Reviewing a three-helix-face minibinder against an actinomycete polyketide cyclase

The target is a polyketide cyclase from Actinomycetes, possibly one domain of the full protein. Enzymes of this kind help fold and close polyketide chains into rings. Its sequence is: MSEHSISASRVIDAPADAIFDVLTLPSRHKEIDGSGTVVSGDDQRIMQVGQVFVMNMNGEHMGGDYVMENTVSGYDENKLLAWKPKPQGAELEGWEWIWELEPQGPEATLVTETYSWEHASPASKKAVSFPLFEEHALEQSLERLASAVSYD

The site combines three neighboring parts of the target. One is a loop and strand running from Glu60 to Met68, with His61 and Met62 exposed. The second runs from Lys86 to Trp95 and mixes Pro87, Ala90 and Leu92 with acidic Glu91 and Glu93. The third is the end of a helix, Ala123 to Val128, and the loop after it, where Phe130, Leu132 and Phe133 offer greasy surface beside Glu134. A binder therefore meets mostly nonpolar ground with charges around it.

The binder is a 77-residue helical minibinder. Its starting sequence is: MEKWTRLFLKTVEKYSPELGEEILREIERLIKQGKSEKEVVIEAFEAANDSPLLEKTPGKYSLMQILYEIYMYVASQ

Folding the sequences together gives this model.
């Protein structure tokens, strides 16, 4: 773990392509969301670095409905998906979600979820003195992902 | 009190009335100094992040996550 990231891992009883299919379809992200702010997401599959996908959100802290724009920063089919989140209208920052898949067998995949701020601006790093997430929250997302894939 | 400052304070108060009182005092001081809403929200975020009261606040990670969404939006305006 780098000093500017936090990760959790889980072996999910599914092939890598089944897991990747959930991760690359933003309309499925509500199924793995633990925050309670995700309402819906794009029904277009993520296919390449530089693609932007939209999540429709709702939160009292934002006064109701708001939109997150996510820019894909890493893509390697069935192995890697990463994106940089930002609220619509904000500047792109270096905060990043990273999902890594490693087959353990034909029906089992090691999945690692990382939240990284390694490339966040110096101002953002200074403004935040501890990780915004804890490992337990990432573990819960992995559990929800395992459930989401099992019901396919 | 302007919209984003009010939303910020309401969010803090939901998680901790005690931290909310501290942040309200900081917001009021900043407003009297003539700070813009952008400056007030940025400084309130830093005050919340640095407060000893945060360590005993239930749900502190969730709180700081959603406050950071406000911060990112306001800072870019």
């Amino acid at each position: 773990m780098s000093e500017h990231s936090i990760s959790a891992s889980r072996v999910i009883d599914a092939p890598a392509d089944a897991i990747f299919d959930v991760l690359t379809l933003p309309s499925r992200h509500k199924e793995i969301d633990g925050s309670g702010t995700v309402v819906s997401g794009d029904d277009q599959r993520i296919m390449q670095v530089g693609q932007v996908f939209v999540m429709n959100m709702n939160g009292e802290h934002m006064g109701g409905d708001y939109v997150m724009e996510n820019t894909v920063s890493g893509y390697d089919e069935n192995k890697l998906l990463a994106w940089k989140p930002k609220p619509q209208g904000a500047e792109l920052e270096g905060w990043e979600w990273i999902w890594e898949l490693e087959p353990q067998g034909p029906e089992a995949t090691l999945v690692t979820e990382t939240y990284s701020w390694e490339h966040a601006s110096p101002a953002s790093k200074k403004a935040v003195s501890f990780p915004l997430f804890e490992e337990h929250a990432l573990e819960q997302s992995l559990e929800r992902l395992a459930s989401a894939v099992s019901y396919d | 009190m302007e919209k984003w400052t009010r939303l910020f304070l309401k969010t803090v108060e939901k998680y901790s009335p005690e931290l909310g009182e501290e942040i309200l005092r900081e917001i009021e001081r900043l407003i009297k100094q003539g700070k813009s809403e952008k400056e007030v929200v940025i400084e309130a975020f830093e005050a919340a992040n640095d407060s000893p009261l945060l360590e005993k606040t239930p749900g502190k990670y969730s709180l700081m996550q959603i406050l950071y969404e406000i911060y990112m939006y306001v800072a870019s305006q």

In the starting model, helix 1 lies over the Glu60 to Gly63 loop, with Trp4 on Met62 and Lys14 paired with Glu60. Helix 3 places Phe45 and Asn49 against the end of the target helix, and helix 5 runs across all three parts. Nothing here is measured: the structures are predicted, and the effect of each change is inferred from the prediction model's own interface score.

The first mutant changes two helix 5 residues, tyrosine 68 to phenylalanine and isoleucine 70 to lysine. It is predicted to weaken binding, so the starting design stays the best so far. Tyr68 had packed on the target's Trp95, Val128 and Leu132 and hydrogen-bonded to Trp95, while Ile70 sat on His61. Neither replacement is placed with confidence. Losing the hydroxyl and putting a charge on a nonpolar contact may both matter, but the pair cannot be separated.

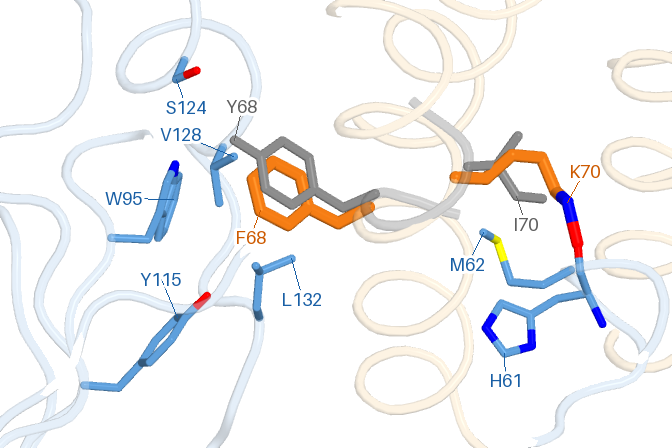
Binder changes tyrosine 68 to phenylalanine and isoleucine 70 to lysine near target His61, Trp95, Val128 and Leu132, with old side chains gray, new ones orange and target residues blue. Only one of the repeated predictions is pictured each time, with dashes for its possible hydrogen bonds; only those that persist from model to model count as bonds in the text.

The next mutant changes glutamine 65 to glutamate, also on helix 5. It scores level with the best design so far, which is kept. Both side chains pack on the target's Phe133. They are nearly the same size, which probably explains why the added charge makes little difference here.

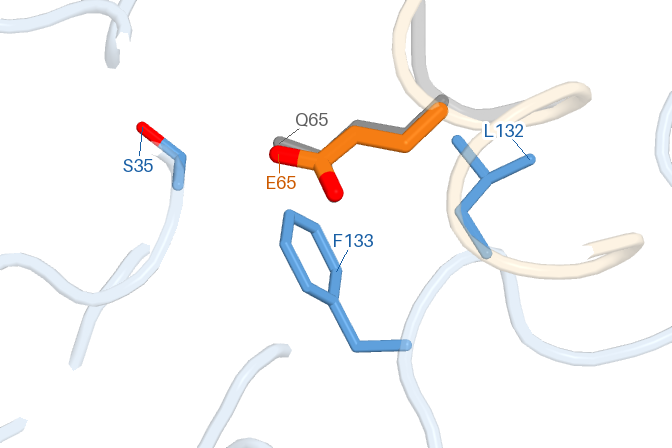
Binder glutamine 65 to glutamate, with target Ser35, Leu132 and Phe133.

On helix 3, asparagine 49 to phenylalanine comes next. This mutant scores far above its parent and becomes the best design so far. Asn49 had hydrogen-bonded with the target's Ala127 and Ser129 and packed on Val128. Phe49 gives up those hydrogen bonds and packs on Val128, Ser129 and Leu132, while the binder's Met64 also reaches Leu132. The likely reason is that a large nonpolar ring suits this greasy patch better than a small polar group.

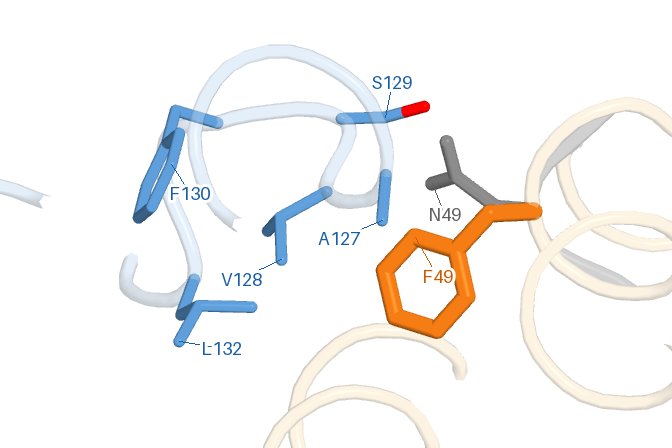
Binder asparagine 49 to phenylalanine, with target Ala127, Val128, Ser129, Phe130 and Leu132.

One helical turn earlier, phenylalanine 45 is changed to tyrosine. The mutant is expected to be a much weaker binder, and the change is dropped. Phe45 packs on the target's Ala127 and Val128; Tyr45 keeps Ala127 and hydrogen-bonds to its backbone, but loses Val128. Phe49 also shifts from Val128 and Leu132 to Phe130. The added hydroxyl probably fits poorly in a nonpolar contact, and its new hydrogen bond does not make up for that.

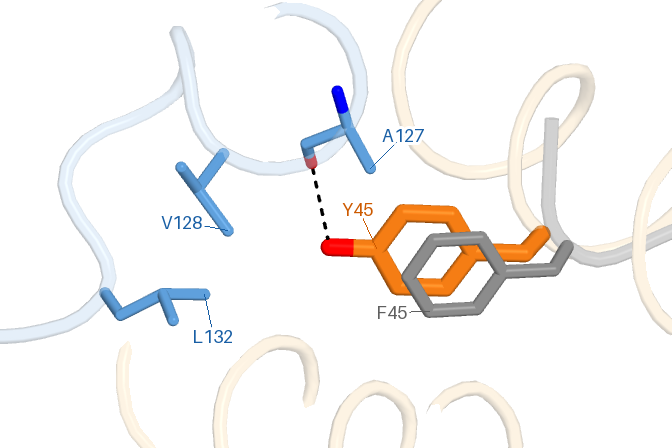
Binder phenylalanine 45 to tyrosine, with target Ala127, Val128 and Leu132.

Position 49 is changed again, phenylalanine 49 to leucine. Binding is predicted to weaken greatly, so Phe49 remains. It had packed on the target's Val128, Ser129 and Leu132, whereas the leucine has no confident placement. A plausible reason is that leucine is smaller and lacks the flat ring, leaving less to hold it against this surface.

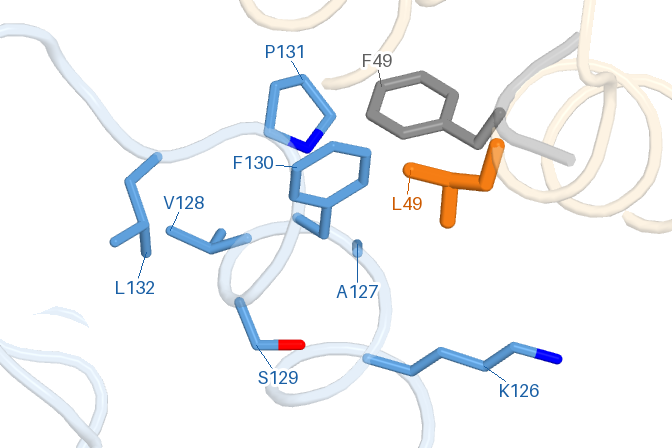
Binder phenylalanine 49 to leucine, with target Lys126 through Leu132.

On helix 1, lysine 14 is changed to histidine. This mutant scores far below the best design so far and is set aside. Lys14 forms a salt bridge with the target's Glu60, and the histidine is not confidently positioned there. Histidine is shorter and mostly uncharged at neutral pH, so it is probably a poor partner for the glutamate.

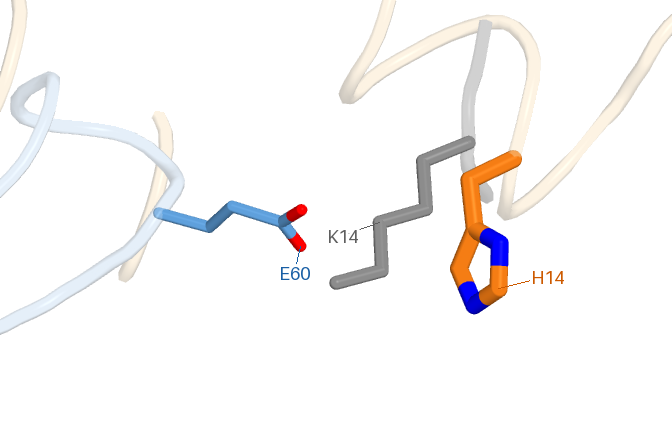
Binder lysine 14 to histidine, with target Glu60.

Also on helix 1, leucine 7 is changed to asparagine. The mutant is expected to be a weaker binder, and Leu7 is retained. The leucine packs on the target's Gly63. The asparagine makes only slight contact with Glu60, His61, Met62 and Gly63, although Met72 elsewhere in the binder gains a contact with Lys86. Trading a nonpolar side chain for a polar one likely costs packing on this loop.

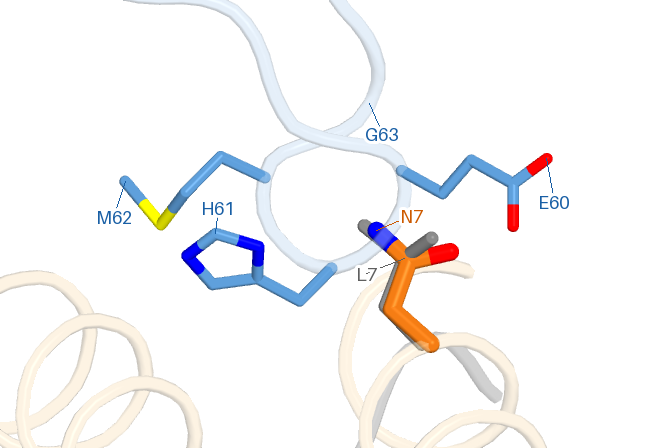
Binder leucine 7 to asparagine, with target Glu60, His61, Met62 and Gly63.

Helix 5 is next, with methionine 64 to leucine. Predicted binding falls sharply, and the methionine stays. Met64 packs on the target's Leu132, while Leu64 only grazes it. Tyr73 of the binder also loses Met62, though Ser76 gains Glu91. Leucine is nonpolar too, so the difference probably lies in methionine's longer, more flexible side chain.

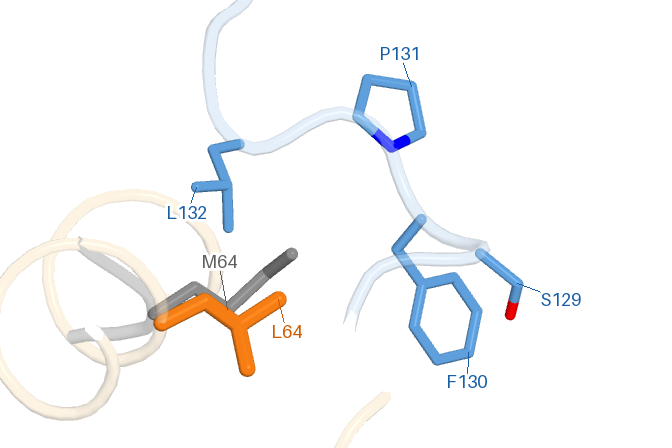
Binder methionine 64 to leucine, with target Ser129, Phe130, Pro131 and Leu132.

A double mutant changes glutamate 46 to proline on helix 3 and tyrosine 68 to aspartate on helix 5. It scores far below its parent, and neither change is carried forward. Glu46 had only a faint contact with the target's Ala127, but Tyr68 packed on Trp95, Val128 and Leu132 and hydrogen-bonded to Ser124. Neither new residue is modelled with confidence. Proline tends to disturb helices and aspartate is small and charged, so either could be responsible.

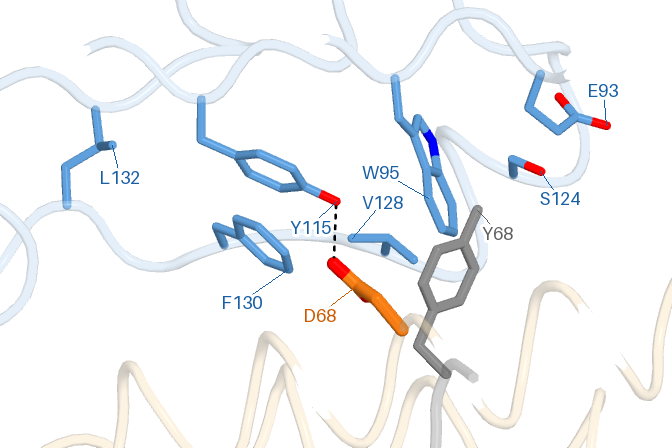
Binder tyrosine 68 to aspartate, with target Trp95, Ser124, Val128, Phe130 and Leu132 among the residues drawn.

Phenylalanine 45 is now changed to leucine. The result is a much weaker predicted binder, and Phe45 is kept. Its contacts with the target's Ala127 and Val128 shrink to a light touch on Ala127. As leucine is nonpolar, the loss probably reflects its smaller size and missing ring.

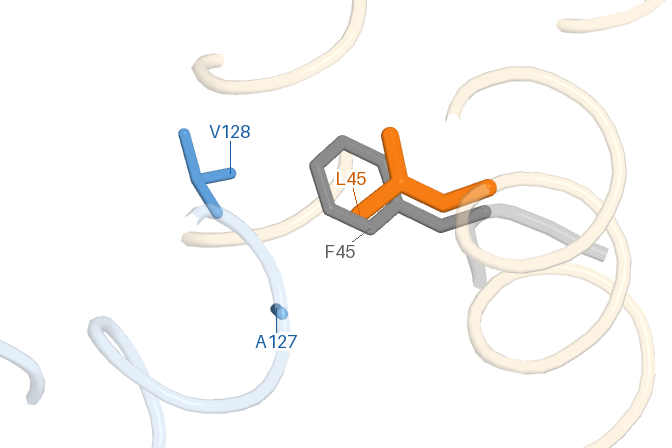
Binder phenylalanine 45 to leucine, with target Ala127 and Val128.

Another double mutant changes tyrosine 61 to histidine and isoleucine 66 to methionine, both on helix 5. It is predicted to strengthen binding and becomes the best design so far. Tyr61 had packed on the target's Leu132, Phe133 and Glu134; His61 packs on Phe130 and Glu134 and hydrogen-bonds to the backbone of Pro131. Residue 66 packs on the target's His61 before and after. The new hydrogen bond may help, but the two changes arrive together and neither can be credited alone.

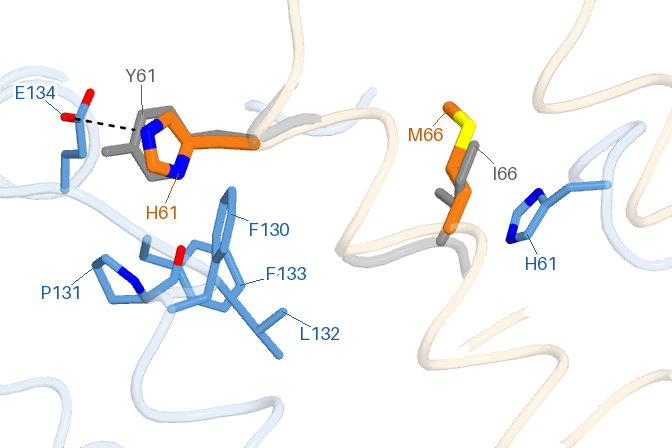
Binder tyrosine 61 to histidine and isoleucine 66 to methionine, with target His61 and Phe130 through Glu134.

The following mutant pairs tryptophan 4 to isoleucine on helix 1 with glutamate 46 to serine on helix 3. It scores far below the best design so far, which is unchanged. Trp4 had packed on the target's Met62, and Glu46 had formed a salt bridge with Lys126. Neither replacement keeps a stable contact. The loss of a broad ring and the loss of a charge pair are both plausible causes, and the pair leaves them tangled.

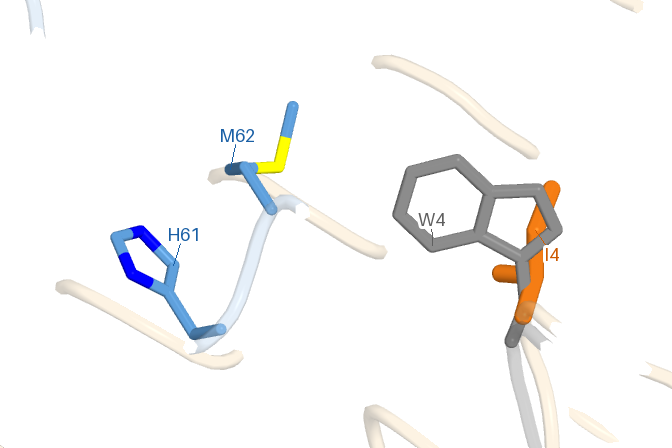
Binder tryptophan 4 to isoleucine, with target His61 and Met62.

Near the end of helix 5, tyrosine 73 is changed to valine. There is essentially no predicted change in binding, so Tyr73 stays. The tyrosine packs on the target's Met62; the valine packs on Pro87 instead, and Leu7 picks up His61 and Met62. These replacement nonpolar contacts may offset the smaller side chain.

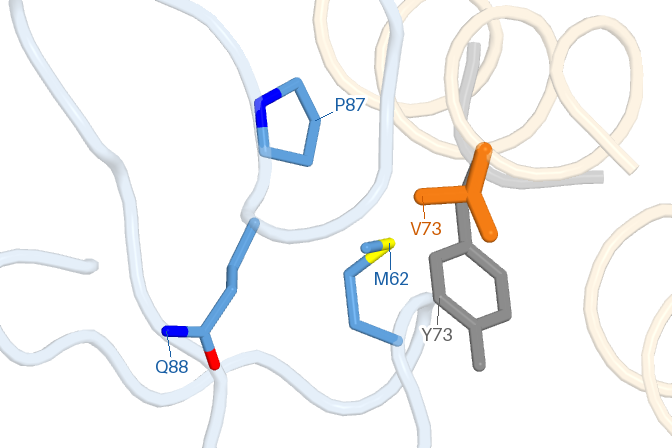
Binder tyrosine 73 to valine, with target Met62, Pro87 and Gln88.

Tyrosine 68 is changed once more, this time to isoleucine. This mutant is expected to bind far more weakly, and it goes no further. Tyr68 packs on the target's Trp95, Ser124, Ala127, Val128 and Leu132, and the isoleucine holds only Trp95. Gln65 also loses its contacts with Leu132, while Lys60 gains one with Glu134. Isoleucine is probably too small to span the same surface.

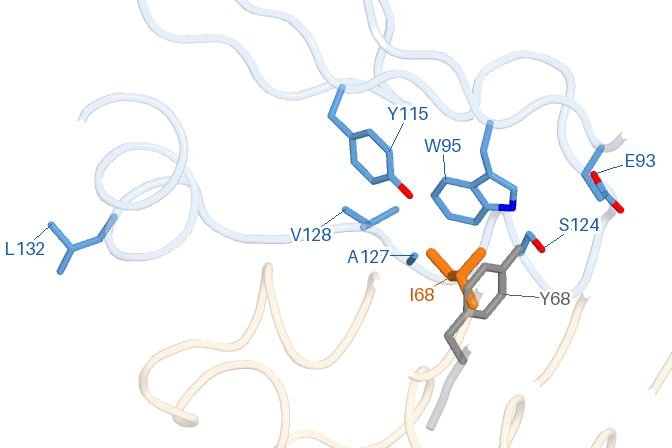
Binder tyrosine 68 to isoleucine, with target Trp95, Ser124, Ala127, Val128 and Leu132 among the residues drawn.

Tyrosine 73 is then changed to alanine. Binding is predicted to weaken, and the tyrosine remains. Its packing on the target's Met62 dwindles to a marginal contact. Alanine's very short side chain is the likely reason.

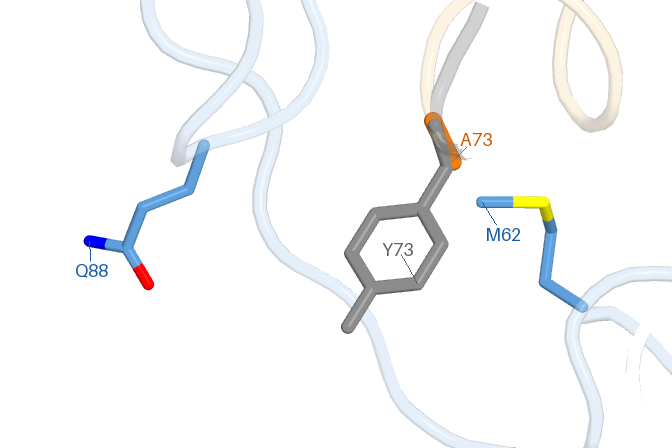
Binder tyrosine 73 to alanine, with target Met62 and Gln88.

Next, histidine 61 is changed to phenylalanine. The mutant scores about the same as its parent, and His61 is kept. The histidine packs on the target's Phe130 and Glu134 and hydrogen-bonds to the backbone of Pro131; the phenylalanine gives up that bond and packs on Leu132, Phe133 and Glu134. Extra nonpolar contact may balance the lost hydrogen bond.

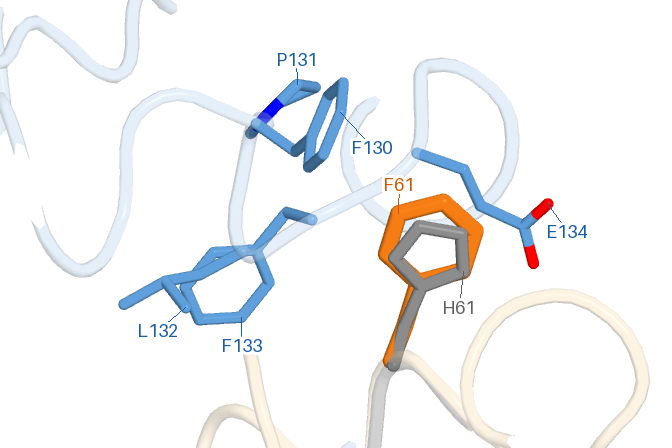
Binder histidine 61 to phenylalanine, with target Phe130 through Glu134.

Phenylalanine 49 to leucine is tried again, now alongside His61 and Met66. The mutant is predicted to strengthen binding and becomes the best design so far. In this background Phe49 had packed on the target's Lys126, Ala127 and Phe130, and Leu49 keeps the first two. Met72 also gains Ala90. The smaller leucine may suit the altered surroundings, but the contacts do not fully explain why the same change now has the opposite effect.

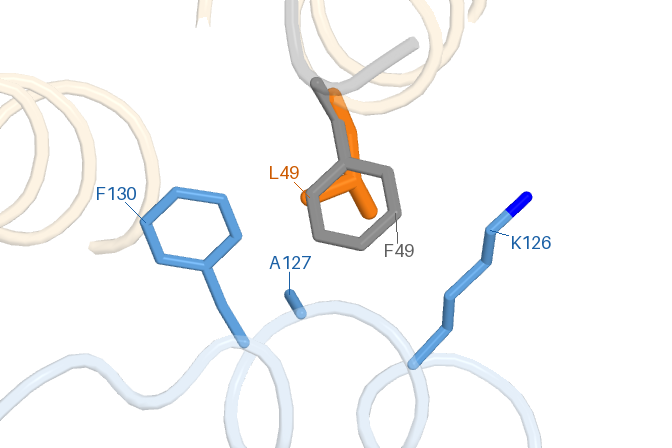
Binder phenylalanine 49 to leucine beside His61 and Met66, with target Lys126, Ala127 and Phe130.

On helix 5, methionine 72 is changed to arginine. Predicted binding drops by a large margin, and the change is rejected. Met72 packs on the target's Pro87, Ala90 and Leu92. Arg72 contacts Lys86, Pro87 and Glu93 and hydrogen-bonds to the backbone of Glu91, but loses Ala90 and Leu92. Elsewhere, the salt bridge from Asp50 to Lys126 disappears. A positive charge probably sits poorly where a nonpolar side chain had packed, even with acidic residues nearby.

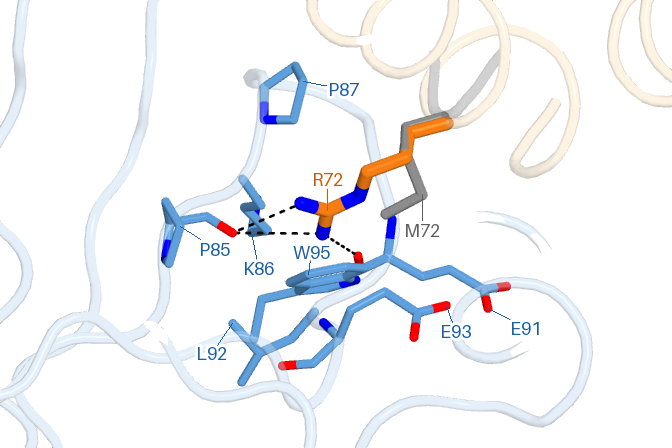
Binder methionine 72 to arginine, with target Lys86, Pro87, Glu91, Leu92 and Glu93 among the residues drawn.

Last, glutamine 65 is changed to tyrosine. It scores level with the best design so far, which therefore stands. Gln65 packs on the target's Leu132 and Phe133 and hydrogen-bonds to the backbone of Leu132. Tyr65 keeps Phe133 and adds Trp95, but loses Leu132. The new aromatic contact may roughly pay for what is lost.

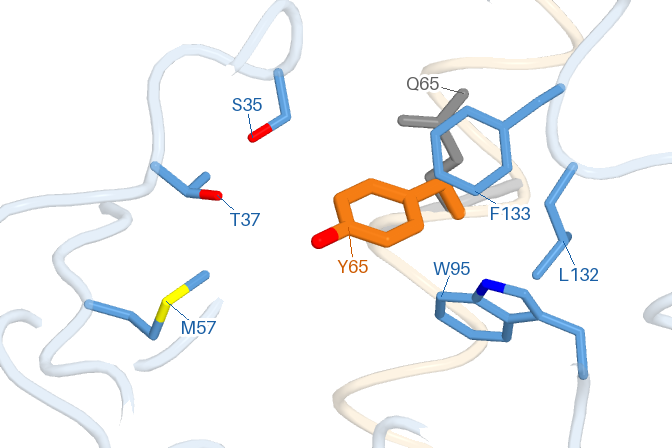
Binder glutamine 65 to tyrosine, with target Trp95, Leu132 and Phe133 among the residues drawn.

The best design overall is the one carrying Leu49, His61 and Met66, and it is predicted to bind far more strongly than the start. Its sequence is: MEKWTRLFLKTVEKYSPELGEEILREIERLIKQGKSEKEVVIEAFEAALDSPLLEKTPGKHSLMQMLYEIYMYVASQ

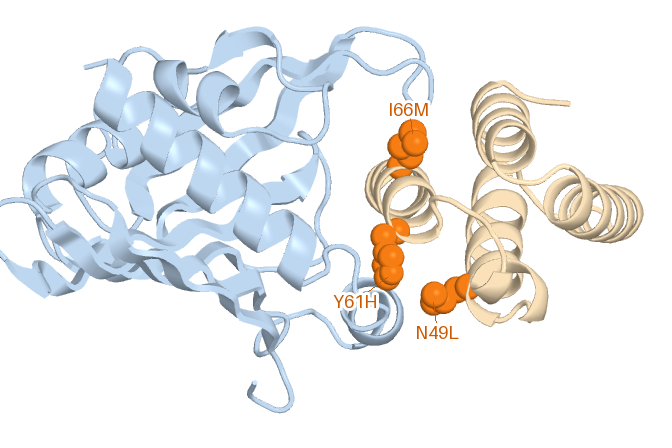
The whole final complex, target pale blue and binder pale orange, with the side chains that differ from the start, at positions 49, 61 and 66, as orange spheres.

What this target wants from a binder, as far as the predictions show, is nonpolar side chains of the right size, with charges kept to a few places. On helix 3, they favor phenylalanine at 45, against the target's Ala127; both tyrosine and leucine cost a great deal there. Position 49 should be nonpolar, but its best size depends on the surroundings: phenylalanine is preferred beside Tyr61 and Ile66, leucine beside His61 and Met66.

On helix 5, the predictions favor tyrosine at 68, where it bridges Trp95 and the end of the target helix. Isoleucine alone is much worse, while the phenylalanine and aspartate results come from double mutants. Methionine is favored at 64, facing Phe130 and Leu132, and at 72, facing Pro87, Ala90 and Leu92. Position 73 tolerates valine but not alanine. Position 65 accepts glutamine, glutamate or tyrosine, and 61 accepts histidine or phenylalanine, so both leave room for other design goals. Methionine at 66 is supported only together with histidine at 61.

On helix 1, the predictions favor leucine at 7 against the His61 to Gly63 loop, and lysine at 14 to pair with Glu60. Keeping Trp4 on Met62 and an acidic residue at 46 near Lys126 looks prudent, though those two were changed only together or alongside other changes. The main things to avoid are polar or charged groups in the nonpolar contacts at 7, 45 and 72, undersized side chains at 45, 68 and 73, and the assumption that a change rejected in one background will fail in the next.